Shaping a helical minibinder against FadR

A phenylalanine stands out on the surface of FadR, a bacterial transcriptional regulator of fatty acid metabolism. Its ring belongs to an aromatic patch with an arginine close by, so a binder meets nonpolar surface and charge side by side.

The target sequence is: MRHVVRPLTSSGPLRPASHAESALVSGILRGAYPAGSELPGERQLAVSLGVTRPTLREALQRLARDGWVEIRHGKPTRVADVLSDGGLNVLEGLVAHGEALPDGFVERLLEVRLAMAPAYARAAVSRDAAAVAAALAPAAGLPDEAAAFAAFDWELHRALTGASGNFVWRLILNGFRGFYEETARLYFFRAEAREASRGFYAALLSAARKGDAGGAERVTRDVMARSLDLWREAEKAGGRAGGPKARAARGKGGAR

The starting binder, a 63-residue design with two helices, is: SERSEIYEQLIQHFELLMELIKKIMDNNDGGNEETQKSLRKLLKIVEKMFEDVMKEIKKRKKQ

Modelled complex:
Amino acid sequence: MRHVVRPLTSSGPLRPASHAESALVSGILRGAYPAGSELPGERQLAVSLGVTRPTLREALQRLARDGWVEIRHGKPTRVADVLSDGGLNVLEGLVAHGEALPDGFVERLLEVRLAMAPAYARAAVSRDAAAVAAALAPAAGLPDEAAAFAAFDWELHRALTGASGNFVWRLILNGFRGFYEETARLYFFRAEAREASRGFYAALLSAARKGDAGGAERVTRDVMARSLDLWREAEKAGGRAGGPKARAARGKGGAR
Amino acid sequence: SERSEIYEQLIQHFELLMELIKKIMDNNDGGNEETQKSLRKLLKIVEKMFEDVMKEIKKRKKQ
């Protein structure tokens, strides 16, 4: 009976506290315990996890030591809020003081997408192709403007991570909330970038309508890699990547 | 200054994100190898973003 072990589950003959710890981490990663939220009371949580309350406390102490939760005297334990809206507040502060985004952030965001998006696009189409198609349906009507593309692109990636069923990607993507859109506006300032993404949205929609998860992965990998190459070539040719960095960082998105 | 405080919050944000990714990798060891490869690549990218923030702080201290 050695096989109920899947990559995302951790079970074994180890101590019950290690089992509770793994289950809590999995729940946080799956979104069952949202970042910044309070965990259920210890009695209820111990029952749902199939452990004793002392065992649960041991697991919570380990998780608190490692930064996953905050144990509070006389209050429910809180899931660490590192990936909530913290990035949004910091970015708004940067924009309010007229600061530019750090050099290279556009390239880094494009690298983040390449590292994650092929996997969650494949998983999303495999798990819920109808949801993927629904998220892409508005793409044909997008105004040809950087802000419209940046906002749509953010919502698309949120929808893909949600449909994927793998909360690892959703949790990590939320860590870029707040500055994804502003950084993407710099990328989408160039018409070539918007045109490449129109092609991507159409190709991904086609893959979703066919239920072609492998095609979704390939299309996403190819376009994400091409986007990074286009950005790097534009930087080399112009020496001033992506248009007016200072204006975009001070500009329109962060003020509201 | 208030500007310096904002950049320090951004540093802390990326430090916590790096720790989160490492924790995910440790708790999913032996899982899907493709996911682990993606997480290793992602960790490197976030480390570069952290370095970019550190460089920006140094540039701003001249002002």

All structures here, and all verdicts on whether binding rises, falls or holds, are computed rather than measured.

That phenylalanine, target Phe105, lies against binder Phe14 on helix 1 and binder Met49, Asp52 and Val53 on helix 2. Each trial makes replacements in the parent sequence, meaning the best binder so far, and only improvements are carried forward.

In trial 1, p.Gln9His, p.Asn28Asp, p.Ser38Ala and p.Leu42Trp are predicted to render the binder far less potent at binding FadR. In the parent sequence, Leu42 rests against target Val112, Met116 and Ile172. Tryptophan may crowd that spot, but the variant cannot be placed reliably and no replacement is isolated.

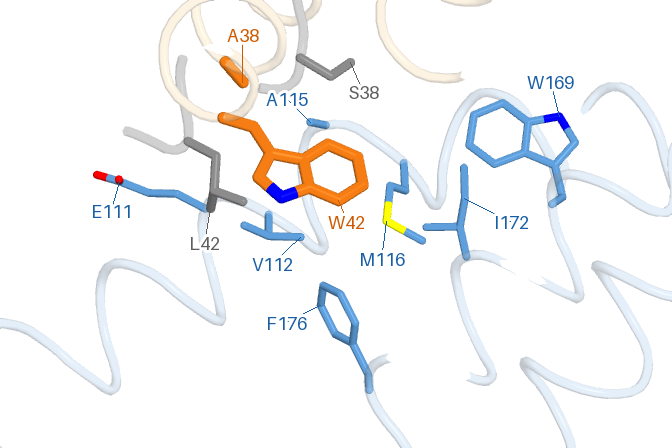
The p.Leu42Trp and p.Ser38Ala sites near target Val112, Met116 and Trp169, with old side chains gray, new ones orange and target residues blue. Here and below, any dashes link polar atoms that lie close in one sampled model; some don't hold up in repeat predictions, and the text doesn't count them.

Trial 2 combines p.Ile6Val, p.Leu16Ala, p.Leu20Tyr and p.Leu39Met, which greatly reduce predicted affinity. Binder Leu16 originally touches target Val82, and binder Leu20 meets target Trp68, Leu83 and Leu171. Shrinking one and enlarging the other could spoil the fit, though there is no dependable structure to check.

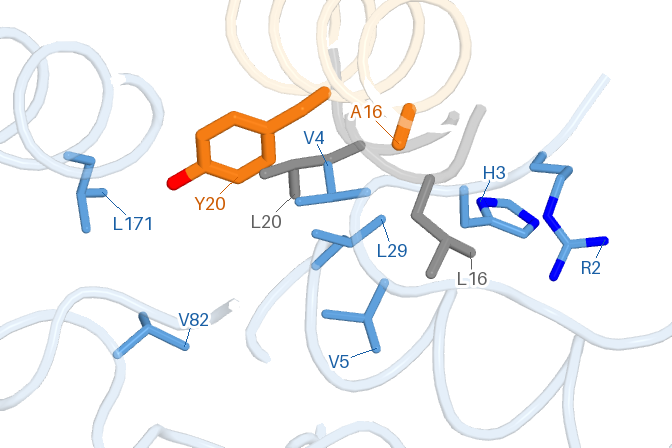
The p.Leu20Tyr and p.Leu16Ala sites with target Leu29, Val82 and Leu171.

The trial 3 variant, with p.Leu20Phe, p.Ile21Leu, p.Ile24Phe and p.Lys41Arg, is expected to bind less tightly than the parent sequence. Binder Ile24 normally nestles among target Leu29, Val168 and Ile172. Rigid rings may fit this stretch poorly, but the new contacts are uncertain.

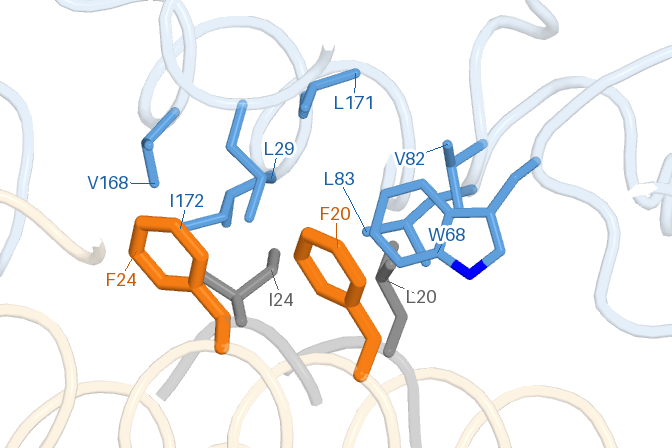
The p.Leu20Phe and p.Ile24Phe sites with target Leu29, Trp68 and Ile172.

Trial 4 changes the binder by p.Asn32Arg, and a large predicted impairment follows. This loop asparagine has no lasting target contact, and the variant has no reliable placement, so contacts do not explain the loss.

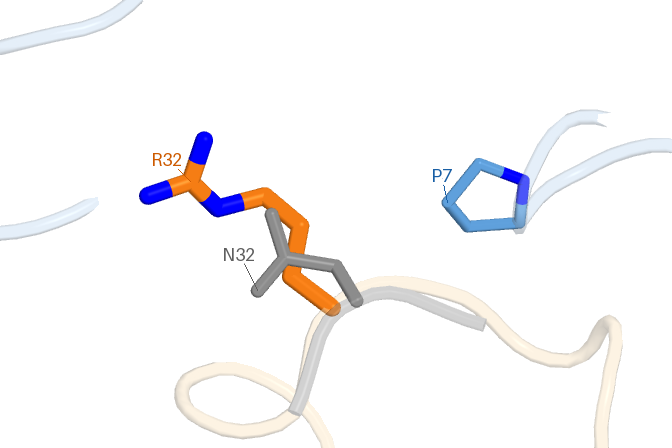
The p.Asn32Arg variant overlaid on the parent pose, near target Pro7.

With the parent sequence as baseline, p.Met49Glu in trial 5 sharply lowers computed affinity. The methionine lies among target Phe105, Arg108, Phe176 and Phe179. The glutamate's position is unresolved, but stripping water from a carboxylate among these rings probably costs more than the arginine could repay.

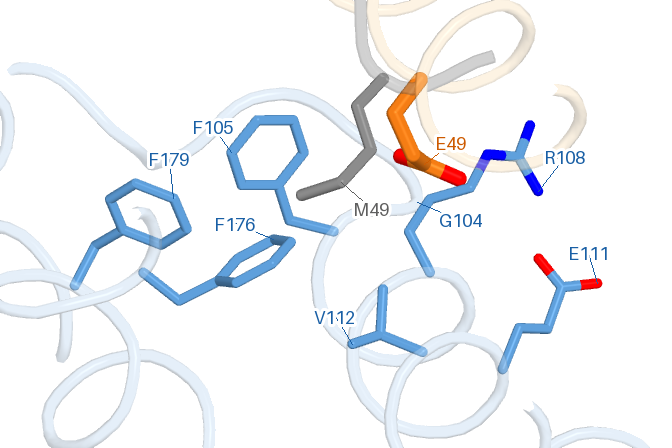
The p.Met49Glu variant overlaid on the parent pose, with target Phe105, Arg108, Phe176 and Phe179.

In trial 6, p.Ile6Tyr is predicted to make the binder more potent at binding. On helix 1, isoleucine touches target Val90, Gly93, Leu94 and His97, and tyrosine keeps all but Val90. Binder Leu16 also leaves target Val82. The gain may come from a flat ring better covering the shallow surface at the glycine. This variant becomes the parent sequence.

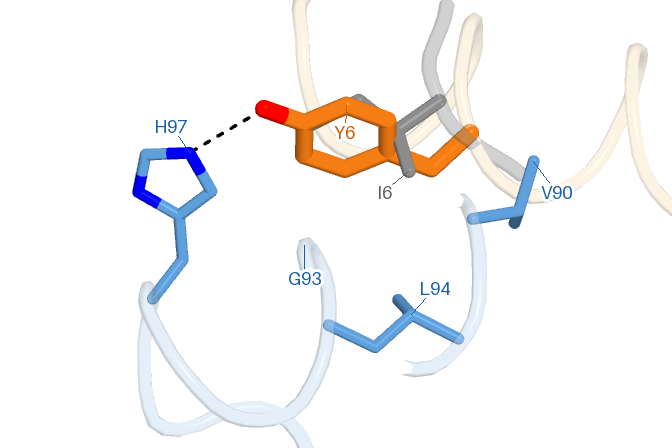
The p.Ile6Tyr site with target Val90, Gly93, Leu94 and His97.

The p.Gln9Ser replacement of trial 7 reduces modelled affinity. Both side chains reach target Val90 from helix 1, and binder His13 even gains target Gly87, so the contacts offer no clear reason.

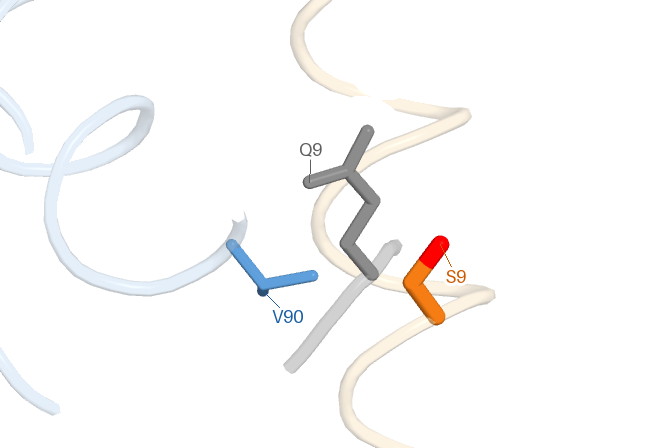
The p.Gln9Ser site beside target Val90.

The p.Asn28Gln variant of trial 8 is expected to bind about as well as the parent sequence. Neither amide, at the end of helix 1, engages the target consistently. Asparagine stays.

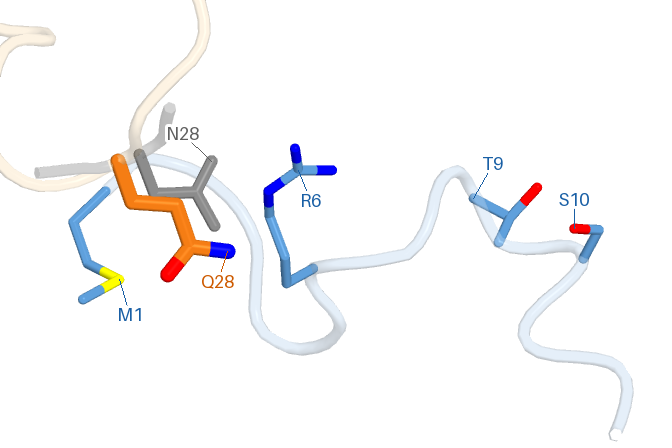
The p.Asn28Gln site with target Met1, Arg6, Thr9 and Ser10.

Trial 9 brings p.Glu2Thr, p.Gly30Met, p.Val46Leu and p.Val53Asp, and predicted binding is severely impaired. No trustworthy complex emerges. Binder Val53 had rested on target Phe105, so a charge beside that ring is one suspect among the four.

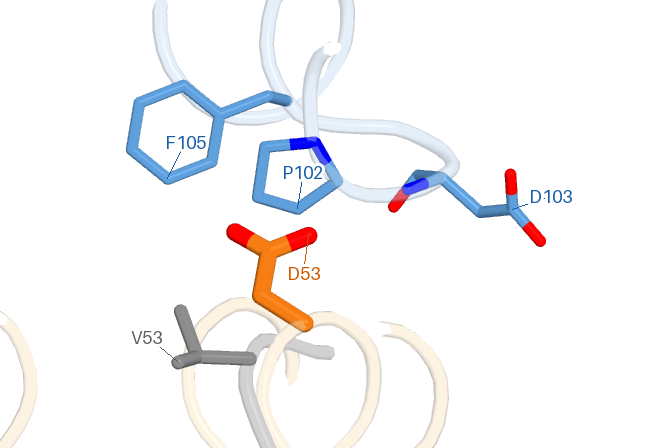
The p.Val53Asp site overlaid on the parent pose, with target Pro102, Asp103 and Phe105.

Against the parent sequence, p.Arg3Leu in trial 10 lowers computed affinity. Leucine, early in helix 1, touches target His97 and Glu99 but cannot keep arginine's salt bridge to Glu99. The bridge from binder Lys59 to target Asp103 also goes, suggesting that new nonpolar contact does not make up for lost charge pairing.

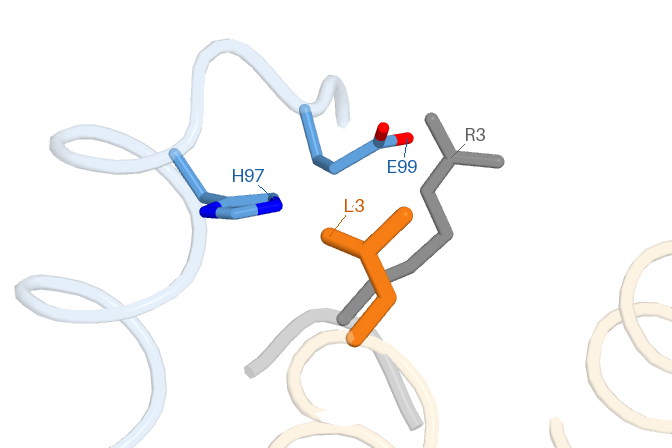
The p.Arg3Leu site with target His97 and Glu99.

In trial 11, p.Tyr6Leu is predicted to leave the binder less potent at binding. Leucine retains target Gly93 and Leu94 but loses His97. Since isoleucine reaches that histidine and still trails tyrosine, ring shape probably matters as well as reach.

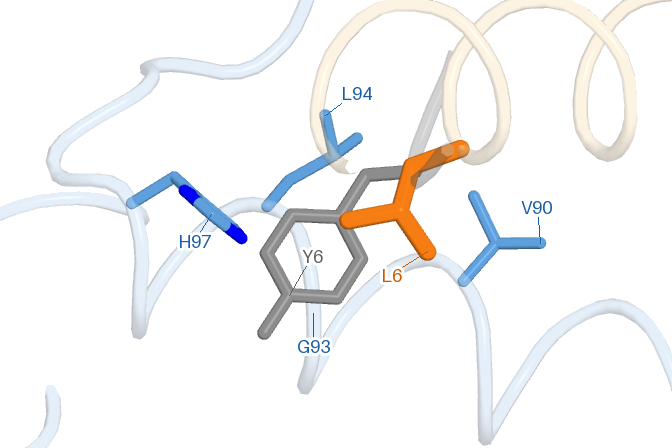
The p.Tyr6Leu site with target Gly93, Leu94 and His97.

The p.Ser38Trp replacement of trial 12 greatly reduces predicted affinity. This helix 2 serine hydrogen-bonds to the backbone of target Ala115 and sits against target Trp169. Tryptophan lacks the hydroxyl and is probably too large for so close an approach, and the variant finds no convincing position.

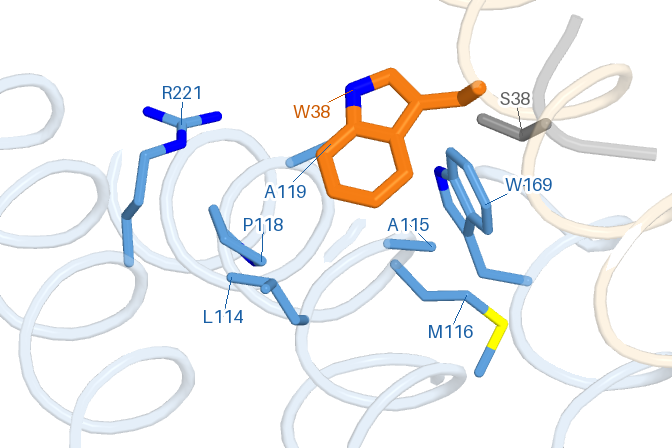
The p.Ser38Trp site with target Ala115, Ala119 and Trp169.

The trial 13 variant, carrying p.His13Phe, p.Leu20Ser, p.Thr35Val and p.Arg60His, is expected to bind far less tightly. In the parent sequence, His13 hydrogen-bonds to the backbone of target Gly175, Leu20 meets target Trp68 and Leu83, and Arg60 pairs with target Glu99. All are put at risk together, and the uncertain complex leaves the blame undivided.

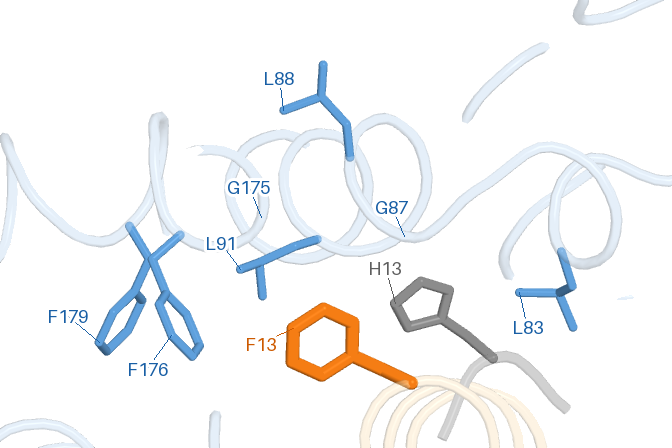
The p.His13Phe site with target Gly87, Gly175 and Phe179.

Trial 14 changes the binder by p.Asp29Asn, and modelled binding is impaired. The loop aspartate hydrogen-bonds to target Ser26, whereas asparagine holds no stable contact. A charged carboxylate is plausibly the better acceptor here.

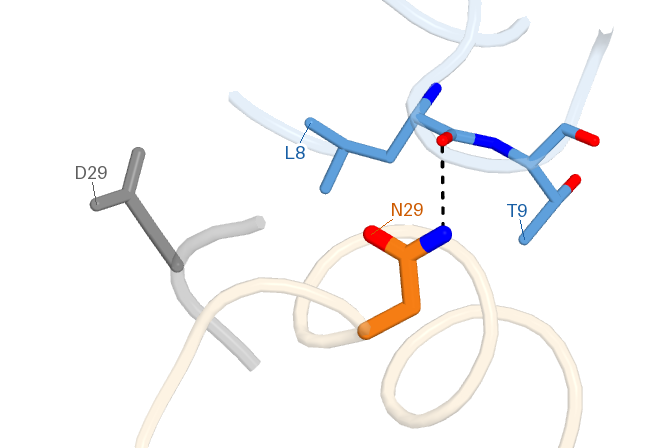
The p.Asp29Asn site with the old binder overlaid on the new pose, near target Leu8 and Thr9.

Relative to the parent sequence, p.Leu42Val in trial 15 raises predicted affinity. Valine keeps target Met116 while giving up Val112 and Ile172. Elsewhere, binder Tyr7 gains target Pro102, binder Leu39 gains target Val168, and binder Glu34 forms a salt bridge with target Arg122, although binder Lys59 loses target Asp103. A smaller side chain may let helix 2 settle more comfortably. This variant is the new parent sequence.

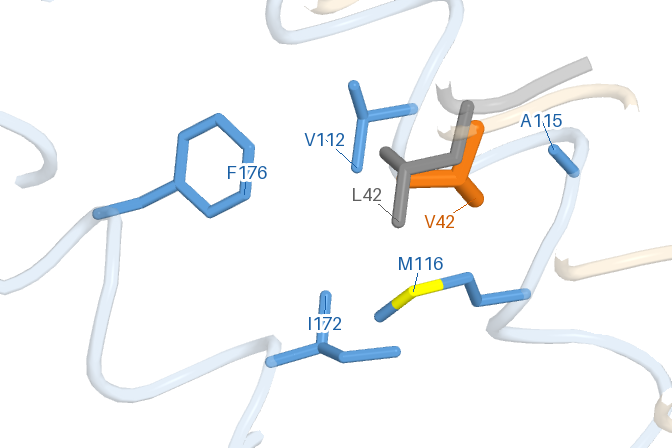
The p.Leu42Val site with target Val112, Met116 and Ile172.

In trial 16, p.Met49Gln is predicted to render the binder far less potent at binding. Glutamine still touches target Phe105 and Arg108 but loses Phe176 and Phe179. A neutral amide fares badly, as glutamate does, which suggests that the patch disfavors polarity even without charge.

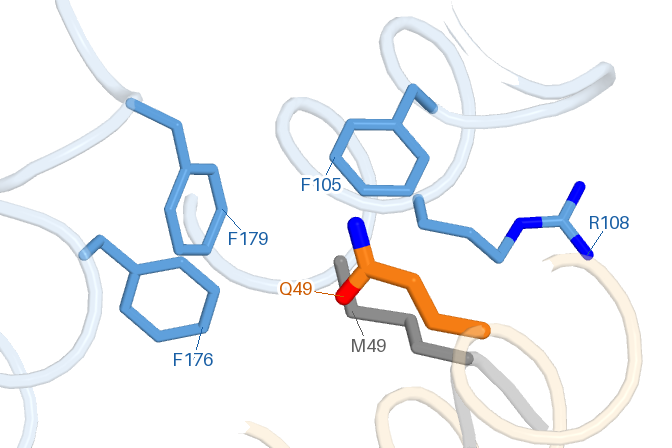
The p.Met49Gln site with target Phe105, Arg108, Phe176 and Phe179.

Trial 17 combines p.Leu10Met, p.Thr35Leu, p.Lys41Glu and p.Asp52Glu, which enhance computed affinity. Where binder Leu10 only grazes the surface, methionine lies against target Leu94 and Phe105. Binder Leu35 adds target Val168 to threonine's contact with Trp169, and binder Glu41 touches target Ala115 as lysine did. Binder Glu52 keeps the salt bridge to target Arg108 and now rests against it and target Gly104. Some contacts go, including the hydrogen bond from binder Asp29 to target Ser26. Longer reach may explain the gain, but no single replacement can claim it. All four enter the parent sequence.

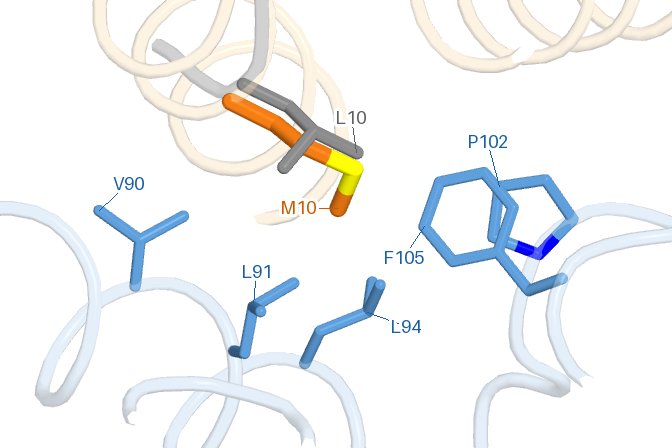
The p.Leu10Met site with target Val90, Leu94 and Phe105.

The trial 18 variant, with p.Met10Phe, p.Leu16Lys, p.Lys23Arg and p.Ile24Thr, is expected to bind much less tightly. Binder Phe10 adds target Val90 and Phe179, and binder Arg23 preserves the salt bridges to target Glu21 and Asp66 but loses Val25. Binder Thr24 loses target Ile172, while binder Lys16 brings charge near target Leu83. The cause is not isolated, but extra contacts at one position evidently guarantee nothing.

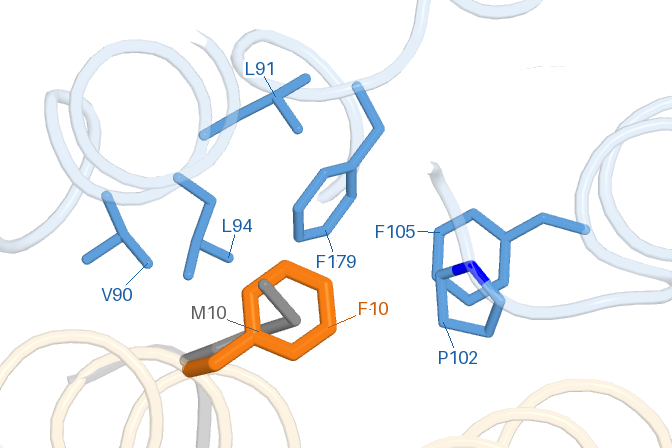
The p.Met10Phe site with target Val90, Leu94, Phe105 and Phe179.

The best design is that of trial 17, predicted to bind far better than the start, with a confidently modelled interface. It carries p.Ile6Tyr, p.Leu10Met, p.Thr35Leu, p.Lys41Glu, p.Leu42Val and p.Asp52Glu.

Its sequence is: SERSEYYEQMIQHFELLMELIKKIMDNNDGGNEELQKSLREVLKIVEKMFEEVMKEIKKRKKQ

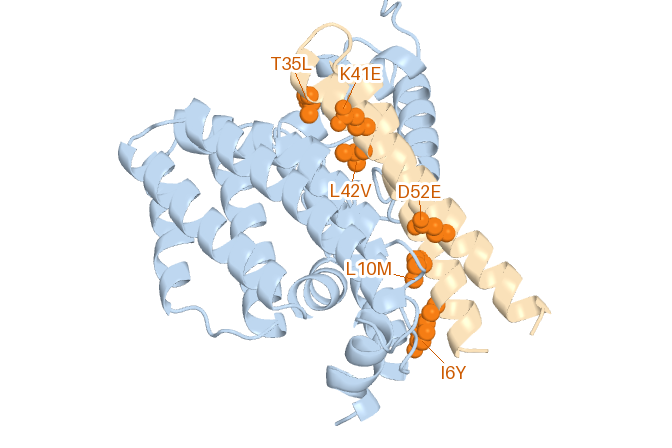
The whole final complex, with the target pale blue, the binder pale orange and side chains that differ from the start as orange spheres.

The predictions favor a nonpolar binder face with carefully sized side chains. Single replacements support methionine at binder position 49 against target Phe105, Phe176 and Phe179, tyrosine at 6 over target Gly93 and His97, compact valine at 42, and a small hydrogen-bonding serine at 38. Grouped replacements more tentatively support methionine at 10, histidine at 13, and aliphatic side chains at 20, 24 and 35.

Around that face, the predictions favor complementary charges, with arginine at binder position 3 for target Glu99 and, less directly tested, an acid at 52 for target Arg108. They argue against polar side chains at 49, bulk at 38 and probably 42, and casual changes to loop positions 29 and 32.